Antibody Fv variants against a bacterial nucleotidyl transferase domain protein

The target is a bacterial polymerase nucleotidyl transferase domain-containing protein, or possibly one domain of it. The site covers a helix bearing both hydrophobic and charged side chains, the loop leading into it, a nearby strand and short neighbouring segments.

Target sequence: MIAQKSDKTGYTKPSQTENMLHLSTVPHQAIEAFCRKHHVRRLSLFGSAARGELRPESDVDVLVEFQAEARVGFLELSRMQRELTEIFHRPVDLVPRAGLKPAIREQILEEEVVLYAA

Starting Fv: VH: EVQLVESGGGLVQPGGSLRLSCAASGFTPGRYFQNWVRQAPGKGLEWVGEIMRVNKVETTHYAESVKGRFTISRDDSKNSLYLQMNSLKTEDTAVYYCARLGAPYGDDDDDDYGMMPWGQGTTVTVSS VL: DIVMTQTPLSLSVTPGQPASISCKSSQSLLDSDGISILNWVLQKPGQSPQRLIYEASKRASGVPDRFSGSGSGTDFTLKISRVEAEDVGVYYCMQVYPGQTFGQGTKLEIK

Here is the predicted structure of the unmutated complex.
Amino acid sequence: MIAQKSDKTGYTKPSQTENMLHLSTVPHQAIEAFCRKHHVRRLSLFGSAARGELRPESDVDVLVEFQAEARVGFLELSRMQRELTEIFHRPVDLVPRAGLKPAIREQILEEEVVLYAA
Amino acid sequence: EVQLVESGGGLVQPGGSLRLSCAASGFTPGRYFQNWVRQAPGKGLEWVGEIMRVNKVETTHYAESVKGRFTISRDDSKNSLYLQMNSLKTEDTAVYYCARLGAPYGDDDDDDYGMMPWGQGTTVTVSS
Amino acid sequence: DIVMTQTPLSLSVTPGQPASISCKSSQSLLDSDGISILNWVLQKPGQSPQRLIYEASKRASGVPDRFSGSGSGTDFTLKISRVEAEDVGVYYCMQVYPGQTFGQGTKLEIK
């Protein structure tokens, strides 16, 4: 497997579709700085981006899990979503892991592509 | 142009149940944090709980005094927020307000958090 | 829970004179961006609460310049430079982290 796969992140290898988010262009240093600033333990893609089915007009679904002692409220989540939108150059739907319903949680965790893990 | 209107208050006996509604207009509720706040007669404001929907996932938080008894939900097709109140106590007697907290997400968002409206309130009386 | 403590709980002011209300939180309200997540709201007699100040110091749209907020972290102040009759009501500070809490309120009256 070649060029666009990151050995450290567990990215799904690039598909042949032209609608796929180009994960090799994600600035990993920006993701790391973002995650340290906001006390993130784990940041992942899920949904169509994780499956290699992302359309040019679609939002990127991002899952966030915070460190145990983090106090992150909804206003900070809103700013985080805007910051990630700037990093990805696409609208981001940021979803906290704690808010996942049990039925959806298993499906999302099976498909997720990890961008950062503390 | 943004409006929140509460309804569904009334008189109920302790141990009873009541469902409050908050009708929203002038914005899409799914893009905002929404809160329930109450005020007992002659008392200050007390936060009850909040709901935010991100993607298809709803995140809720509740004050300890109501946790397990109250449930916040919403129906995007009706632009409505609900508060289901079970196992009511006399201490739950209050005017209940819904309030928008936070800015919208996306291209047309408004970053002015100070523009968040409050509803007019609906009165709940719990007495034996 | 983050406890919010306001002083004074009651304030009687001659029109045209300044007023100052203090709010202290039991924990820092600074978020990861260094923003103090603290609002001030006013409840006029017989009305719903209305927004005055957000992020400790930013005035909501339509709020007169005589209102100003200051402070950071745990200590916050709302000032009214020249009190007018329409400023009567109860002022609350509130923190907006999950488990949100209000101060006890400060009742402002005109002498």
């Amino acid at each position: 497997m070649i060029a666009q796969k990151s050995d450290k992140t567990g990215y799904t290898k690039p598909s042949q579709t032209e609608n796929m988010l180009h994960l090799s262009t994600v600035p990993h240093q920006a993701i790391e700085a973002f995650c340290r600033k906001h006390h993130v333990r784990r940041l992942s893609l899920f949904g169509s981006a994780a499956r290699g089915e992302l359309r040019p007009e679609s939002d990127v679904d991002v899952l966030v899990e915070f460190q145990a002692e983090a106090r992150v409220g909804f206003l900070e989540l809103s700013r985080m979503q805007r910051e990630l939108t700037e990093i990805f150059h696409r609208p981001v739907d940021l979803v906290p892991r704690a808010g996942l319903k049990p039925a959806i949680r298993e499906q999302i965790l099976e498909e997720e592509v990890v961008l950062y893990a503390a | 142009e943004v409006q929140l209107v509460e309804s569904g208050g009334g008189l109920v006996q302790p141990g009873g149940s009541l469902r409050l509604s908050c009708a929203a207009s002038g914005f899409t509720p799914g893009r905002y944090f929404q809160n329930w706040v109450r005020q007992a007669p002659g008392k200050g404001l007390e936060w009850v709980g909040e709901i935010m929907r991100v993607n298809k996932v709803e995140t809720t938080h509740y004050a300890e005094s109501v946790k397990g008894r109250f449930t916040i939900s919403r129906d995007d097709s009706k632009n409505s927020l609900y508060l289901q109140m079970n196992s009511l106590k006399t201490e739950d007697t209050a005017v209940y307000y819904c309030a928008r907290l936070g800015a919208p997400y996306g291209d047309d968002d408004d970053d002015d958090y100070g523009m968040m409206p409050w509803g007019q309130g609906t009165t709940v009386t719990v007495s034996s | 829970d983050i406890v919010m403590t306001q002083t004074p709980l009651s304030l009687s002011v001659t029109p045209g004179q300044p007023a100052s209300i203090s709010c202290k939180s039991s924990q820092s309200l600074l978020d990861s961006d260094g923003i103090s997540i603290l609002n001030w709201v006013l409840q006029k007699p017989g009305q719903s609460p209305q927004r005055l100040i957000y992020e400790a110091s930013k005035r909501a749209s339509g709020v007169p310049d005589r209102f100003s907020g200051s402070g950071s972290g745990t200590d916050f102040t709302l000032k009214i430079s020249r009190v007018e009759a329409e400023d009567v009501g109860v002022y609350y500070c509130m923190q907006v982290y999950p488990g949100q809490t209000f101060g006890q309120g400060t009742k402002l009256e005109i002498k």

All structures and binding effects described here are predicted by computation, and none is measured. Numbering is sequential along each chain and follows no antibody scheme. Binder residues are marked VH or VL, and unmarked residues belong to the target.

1. The first mutant combines VH p.Phe33Trp in CDR-H1 with VL p.Ser32Tyr in CDR-L1. The running best is the starting Fv, which has no reliable pose from which to read contacts. After these mutations, the binder is predicted to show a loss in affinity relative to the running best. Its placement is also uncertain, so contacts cannot explain why the bulkier pair fares worse. Both mutations are dropped.

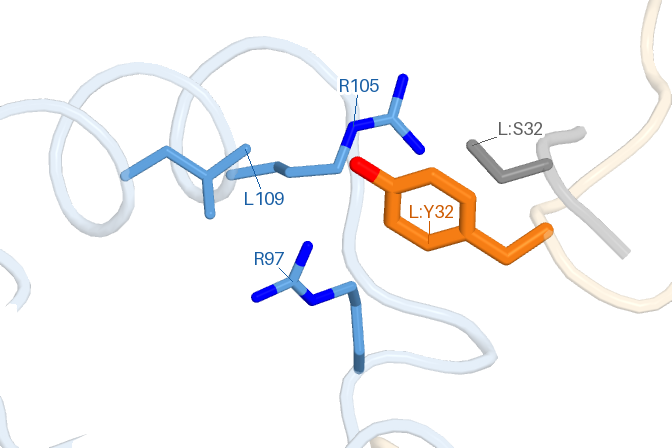
VL p.Ser32Tyr, with the old binder laid onto the new pose, showing the old side chain in gray, the new one in orange and target Arg97, Arg105 and Leu109 in blue. The close-ups each come from a single predicted structure, whose polar contacts are dashed; the text counts only contacts that most of the models share.

2. VH p.Arg31Asn removes a positive charge from CDR-H1, and VL p.Ile37Asp adds a negative one to CDR-L1. Neither old residue has assignable contacts. After these mutations, the modelled binder holds on to the target more tightly than the running best does. A defined pose emerges, in which VL Asp37 lies against Leu75 and forms a salt bridge with Arg79, while VH Asn31 makes no consistent contact. A less positive binder may suit this arginine-bearing helix, but neither mutation, nor the bridge itself, can be credited alone. Both are carried forward.

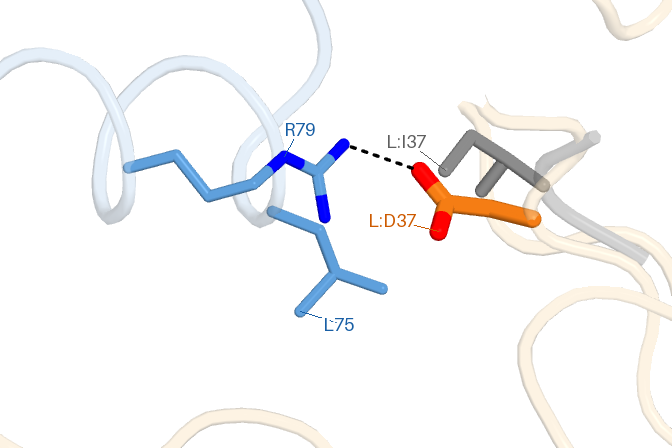
VL p.Ile37Asp with target Leu75 and Arg79.

3. VH p.Tyr105Asn replaces a CDR-H3 ring that grazes Gln81, and VL p.Pro98Ser replaces a CDR-L3 proline resting on Gly73. Predicted engagement of the target by this variant persists essentially unchanged. VH Asn105 still grazes Gln81, and VL Ser98 has no lasting partner. The pose shifts, and VL Ser32 gains hydrogen bonds to the Arg71 backbone, perhaps offsetting bonds lost elsewhere in VL. Neither mutation is kept.

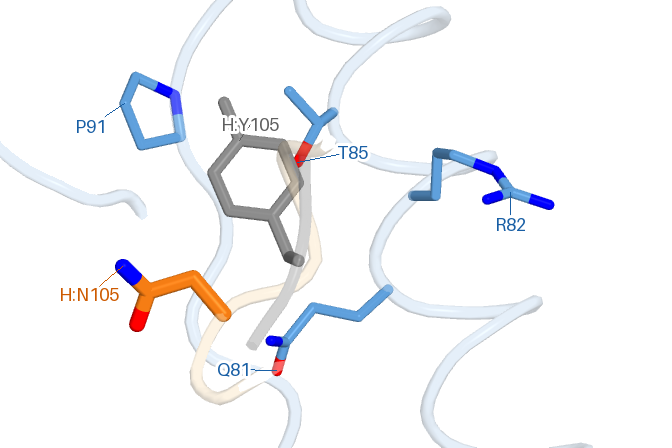
VH p.Tyr105Asn with target Gln81, Arg82, Thr85 and Pro91.

4. VH p.Gly102Ala in CDR-H3 and VL p.Ser28Asp in CDR-L1 alter residues that only brush Leu75 and Arg71, respectively. Per the model, the pair probably does not alter affinity for the target. VH Ala102 remains marginal, and VL Asp28 forms no salt bridge with Arg71. Nearby, VH Leu101 meets Leu75 and VH Ala103 meets Phe74, without evident net benefit. The running best stands.

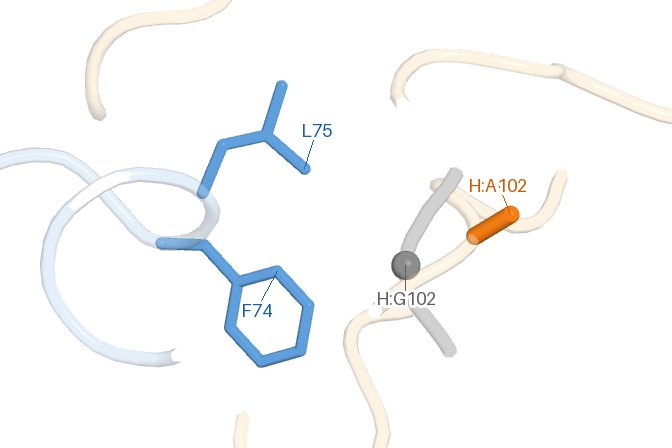
VH p.Gly102Ala with target Phe74 and Leu75.

5. VH p.Gln34Met changes a CDR-H1 residue with no regular target contact, and VH p.Met52Ala shortens a CDR-H2 side chain packed against Phe74. After these mutations, the binder is expected to show a loss in affinity relative to the running best. It can no longer be placed reliably on the target. Losing the methionine's hydrophobic cover over Phe74 is a plausible cause, although VH Met34 could also disturb the loop's support. Both are discarded.

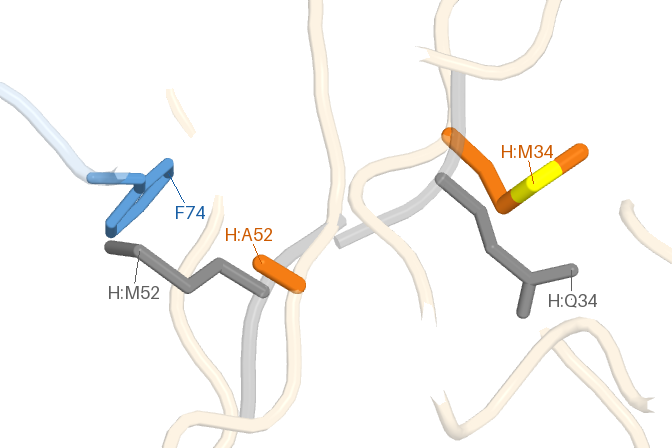
VH p.Met52Ala and VH p.Gln34Met with target Phe74.

6. VH p.Ala103Glu puts an acid at a CDR-H3 position lacking stable contacts, and VL p.Ile35Tyr enlarges a CDR-L1 residue lying against Arg79. After these mutations, the modelled binder holds on to the target about as tightly as the running best does. VH Glu103 reaches Phe74, and VL Tyr35 keeps the Arg79 contact. The cost of bringing a charge near a nonpolar ring may cancel the added packing. Neither is retained.

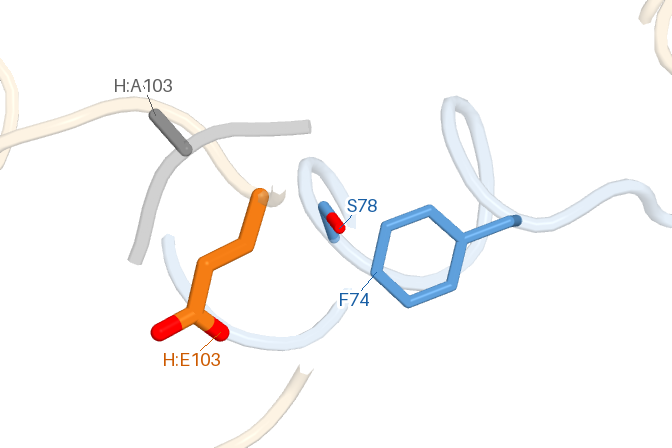
VH p.Ala103Glu with target Phe74 and Ser78.

7. VH p.Val54Met lengthens a CDR-H2 residue that contacts Pro96, and VH p.Leu101Ile moves the branch point of a CDR-H3 residue with no steady partner. Predicted engagement of the target by this variant intensifies greatly. VH Met54 spans Phe74, Leu77, Gln81 and Pro96, while VH Ile101 sits against Leu75. VH Asn31 now meets Phe74, and VH Asn55 hydrogen-bonds to Gln81 and the Leu94 backbone. The flexible methionine likely fills space between helix and strand that valine cannot reach, though the isoleucine may share the credit. Both enter the running best.

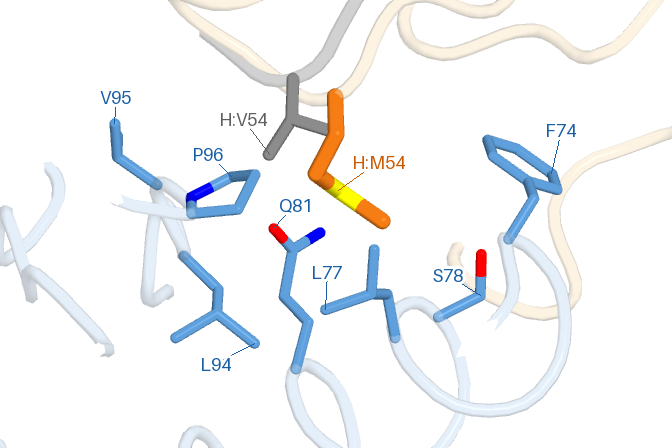
VH p.Val54Met with target residues including Phe74, Leu77, Gln81 and Pro96.

8. VH p.Phe33Ser removes a CDR-H1 ring packed against Phe74, and VH p.Arg53Val replaces a CDR-H2 arginine that skims the same residue. Per the model, the pair probably boosts affinity for the target. Each new residue keeps its predecessor's contact, but the neighbours rearrange: VH Met52 gains Leu77, VH Ile101 gains Phe74, VH Val57 trades Pro96 for Val95, and VH Lys56 leaves Phe46 and Val95. Less bulk, or less positive charge, may let the loops settle around Phe74. Both are carried forward.

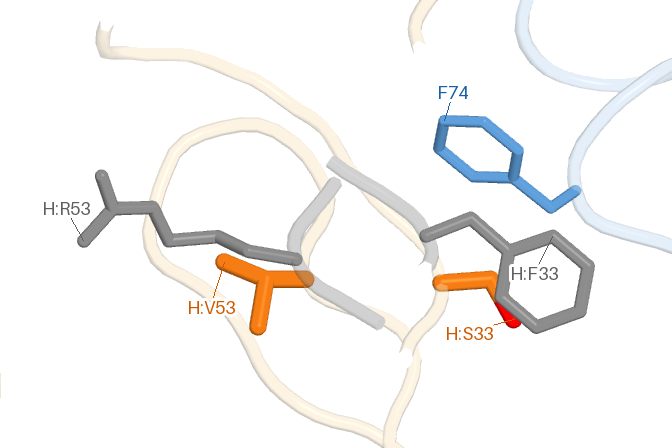
VH p.Phe33Ser and VH p.Arg53Val with target Phe74.

9. VH p.Thr59Ile changes a CDR-H2 residue just within reach of Pro96 and Gly99. VL p.Asp33Ser removes a CDR-L1 acid that pairs with Lys37 but sits close to Glu83. After these mutations, the binder is predicted to show parity in affinity with the running best. VH Ile59 lies against Pro96, Ala98 and Gly99, while VL Ser33 makes only glancing contacts. Giving up an attraction and a repulsion together may leave little net change. Neither mutation is adopted.

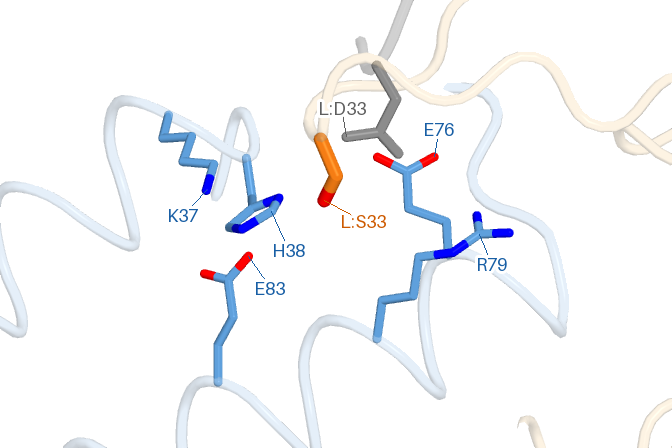
VL p.Asp33Ser with target Lys37, His38, Glu76, Arg79 and Glu83.

10. VH p.Asn31Met alters a CDR-H1 contact with Phe74. VH p.Asn55Arg replaces the CDR-H2 amide that rests on Asp93 and hydrogen-bonds to Gln81 and the Leu94 backbone. After these mutations, the modelled binder holds on to the target far more loosely than the running best does. VH Met31 adds Ser78, and VH Arg55 forms salt bridges with Asp61 and Asp93. However, both hydrogen bonds vanish, and VH Met54 loses Phe74 and Gln81. The long arginine may displace CDR-H2 at a cost the bridges cannot repay, although its effect is not isolated. Both are dropped.

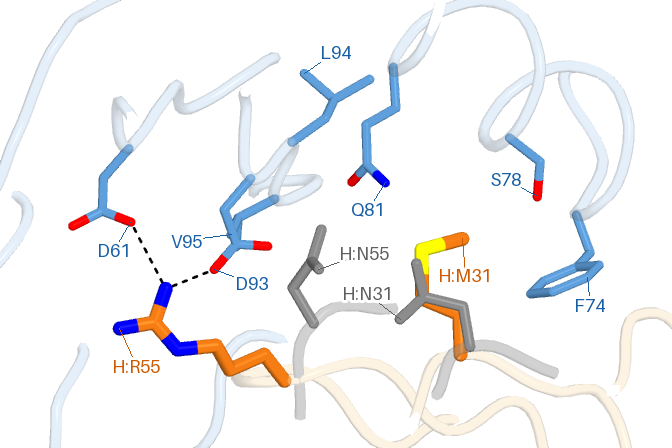
VH p.Asn55Arg and VH p.Asn31Met with target residues including Asp61, Phe74, Gln81, Asp93 and Leu94.

11. VH p.Tyr32Asp replaces a CDR-H1 ring at the fringe of Phe74, and VL p.Asp37Glu extends the acid that contacts Leu75 and Arg79. Computed engagement of the target by this variant remains about the same. VH Asp32 stays peripheral, and VL Glu37 keeps the Arg79 salt bridge but leaves Leu75. VH Ile101 also loses Phe74, suggesting that these two packing contacts can be spared here. The running best is unchanged.

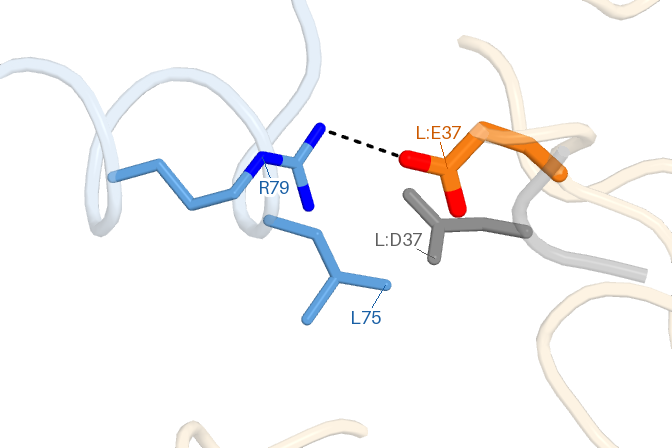
VL p.Asp37Glu with target Leu75 and Arg79.

12. In CDR-H2, VH p.Met54Tyr replaces the side chain spanning Phe74, Leu77, Gln81 and Pro96, and VH p.Glu58Thr changes one that brushes Gly99. Per the model, the pair probably lowers affinity for the target. VH Tyr54 keeps the helix contacts and hydrogen-bonds to the Leu77 and Ser78 backbone, but loses Pro96, while VH Val57 loses Val95. A rigid ring may bridge helix and strand less well than methionine. VH Thr58 still brushes Gly99, though the lost charge could matter too. Neither is kept.

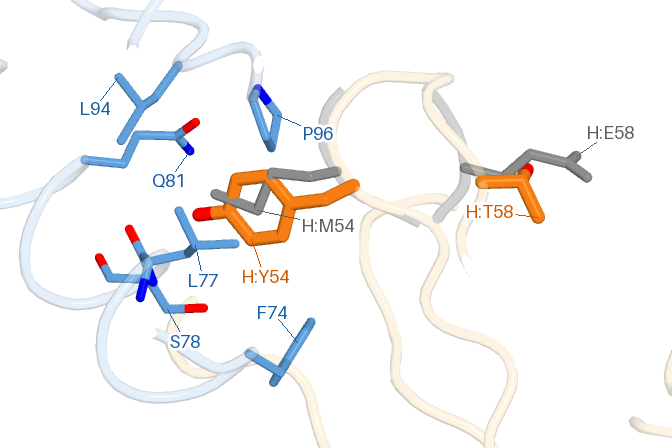
VH p.Met54Tyr and VH p.Glu58Thr with target Phe74, Leu77, Ser78, Gln81, Leu94 and Pro96.

13. In CDR-L1, VL p.Ile35Val trims a residue lying against Arg79, and VL p.Asp37Phe replaces the acid that touches Leu75 and pairs with Arg79. After these mutations, the binder is expected to match the running best in affinity. VL Val35 scarcely reaches Arg79, while VL Phe37 presses against both Leu75 and Arg79. Aromatic packing apparently can stand in for the salt bridge. Neither is carried forward.

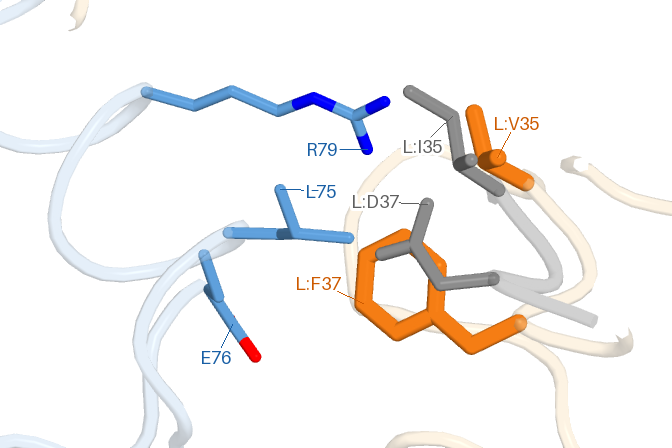
VL p.Asp37Phe and VL p.Ile35Val with target Leu75, Glu76 and Arg79.

14. VH p.Tyr32Phe removes the hydroxyl from a CDR-H1 ring that grazes Phe74, and VH p.Met116Ile changes a CDR-H3 residue with no persistent target contact. After these mutations, the modelled binder holds on about as tightly as the running best does. Neither position gains a contact, so both probably lie too far out for such conservative changes to matter. The running best stands.

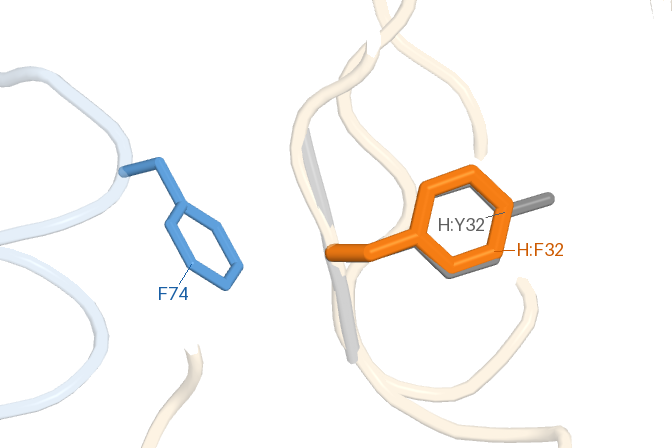
VH p.Tyr32Phe with target Phe74.

The best design overall is mutant 8, which is predicted to bind far better than the start. It carries VH p.Arg31Asn, VH p.Phe33Ser, VH p.Arg53Val, VH p.Val54Met, VH p.Leu101Ile and VL p.Ile37Asp, and its interface is modelled with confidence.

Final Fv: VH: EVQLVESGGGLVQPGGSLRLSCAASGFTPGNYSQNWVRQAPGKGLEWVGEIMVMNKVETTHYAESVKGRFTISRDDSKNSLYLQMNSLKTEDTAVYYCARIGAPYGDDDDDDYGMMPWGQGTTVTVSS VL: DIVMTQTPLSLSVTPGQPASISCKSSQSLLDSDGISDLNWVLQKPGQSPQRLIYEASKRASGVPDRFSGSGSGTDFTLKISRVEAEDVGVYYCMQVYPGQTFGQGTKLEIK

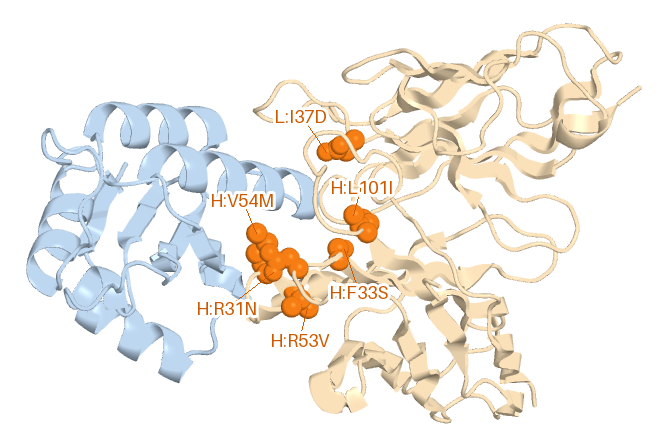
The whole final complex, with the target in pale blue, the binder in pale orange and side chains that differ from the start as orange spheres.

The predictions favor a binder that covers Phe74, Leu75 and Leu77 with nonaromatic hydrophobic side chains: methionine at VH 52 and VH 54 and isoleucine at VH 101, flanked by compact residues at VH 31, VH 33 and VH 53. Toward the strand, they favor VH Met54 reaching Pro96, VH Val57 against Val95, and a short amide at VH 55 linking Gln81 to the Leu94 backbone.

VL covers the charged side of the site. VL Asp31 and VL Asp37 pair with Arg79, VL Ser32 hydrogen-bonds to Glu76, and VL Tyr97 and VL Pro98 lie along Arg71. This side appears more tolerant, with aspartate, glutamate or phenylalanine all serving at VL 37.

With the caveat that every mutation is tested alongside another, the predictions argue against tryptophan at VH 33, alanine at VH 52, tyrosine at VH 54 and arginine at VH 55. They favor preserving the fit of CDR-H2 between helix and strand over adding salt bridges or hydrogen bonds at its expense.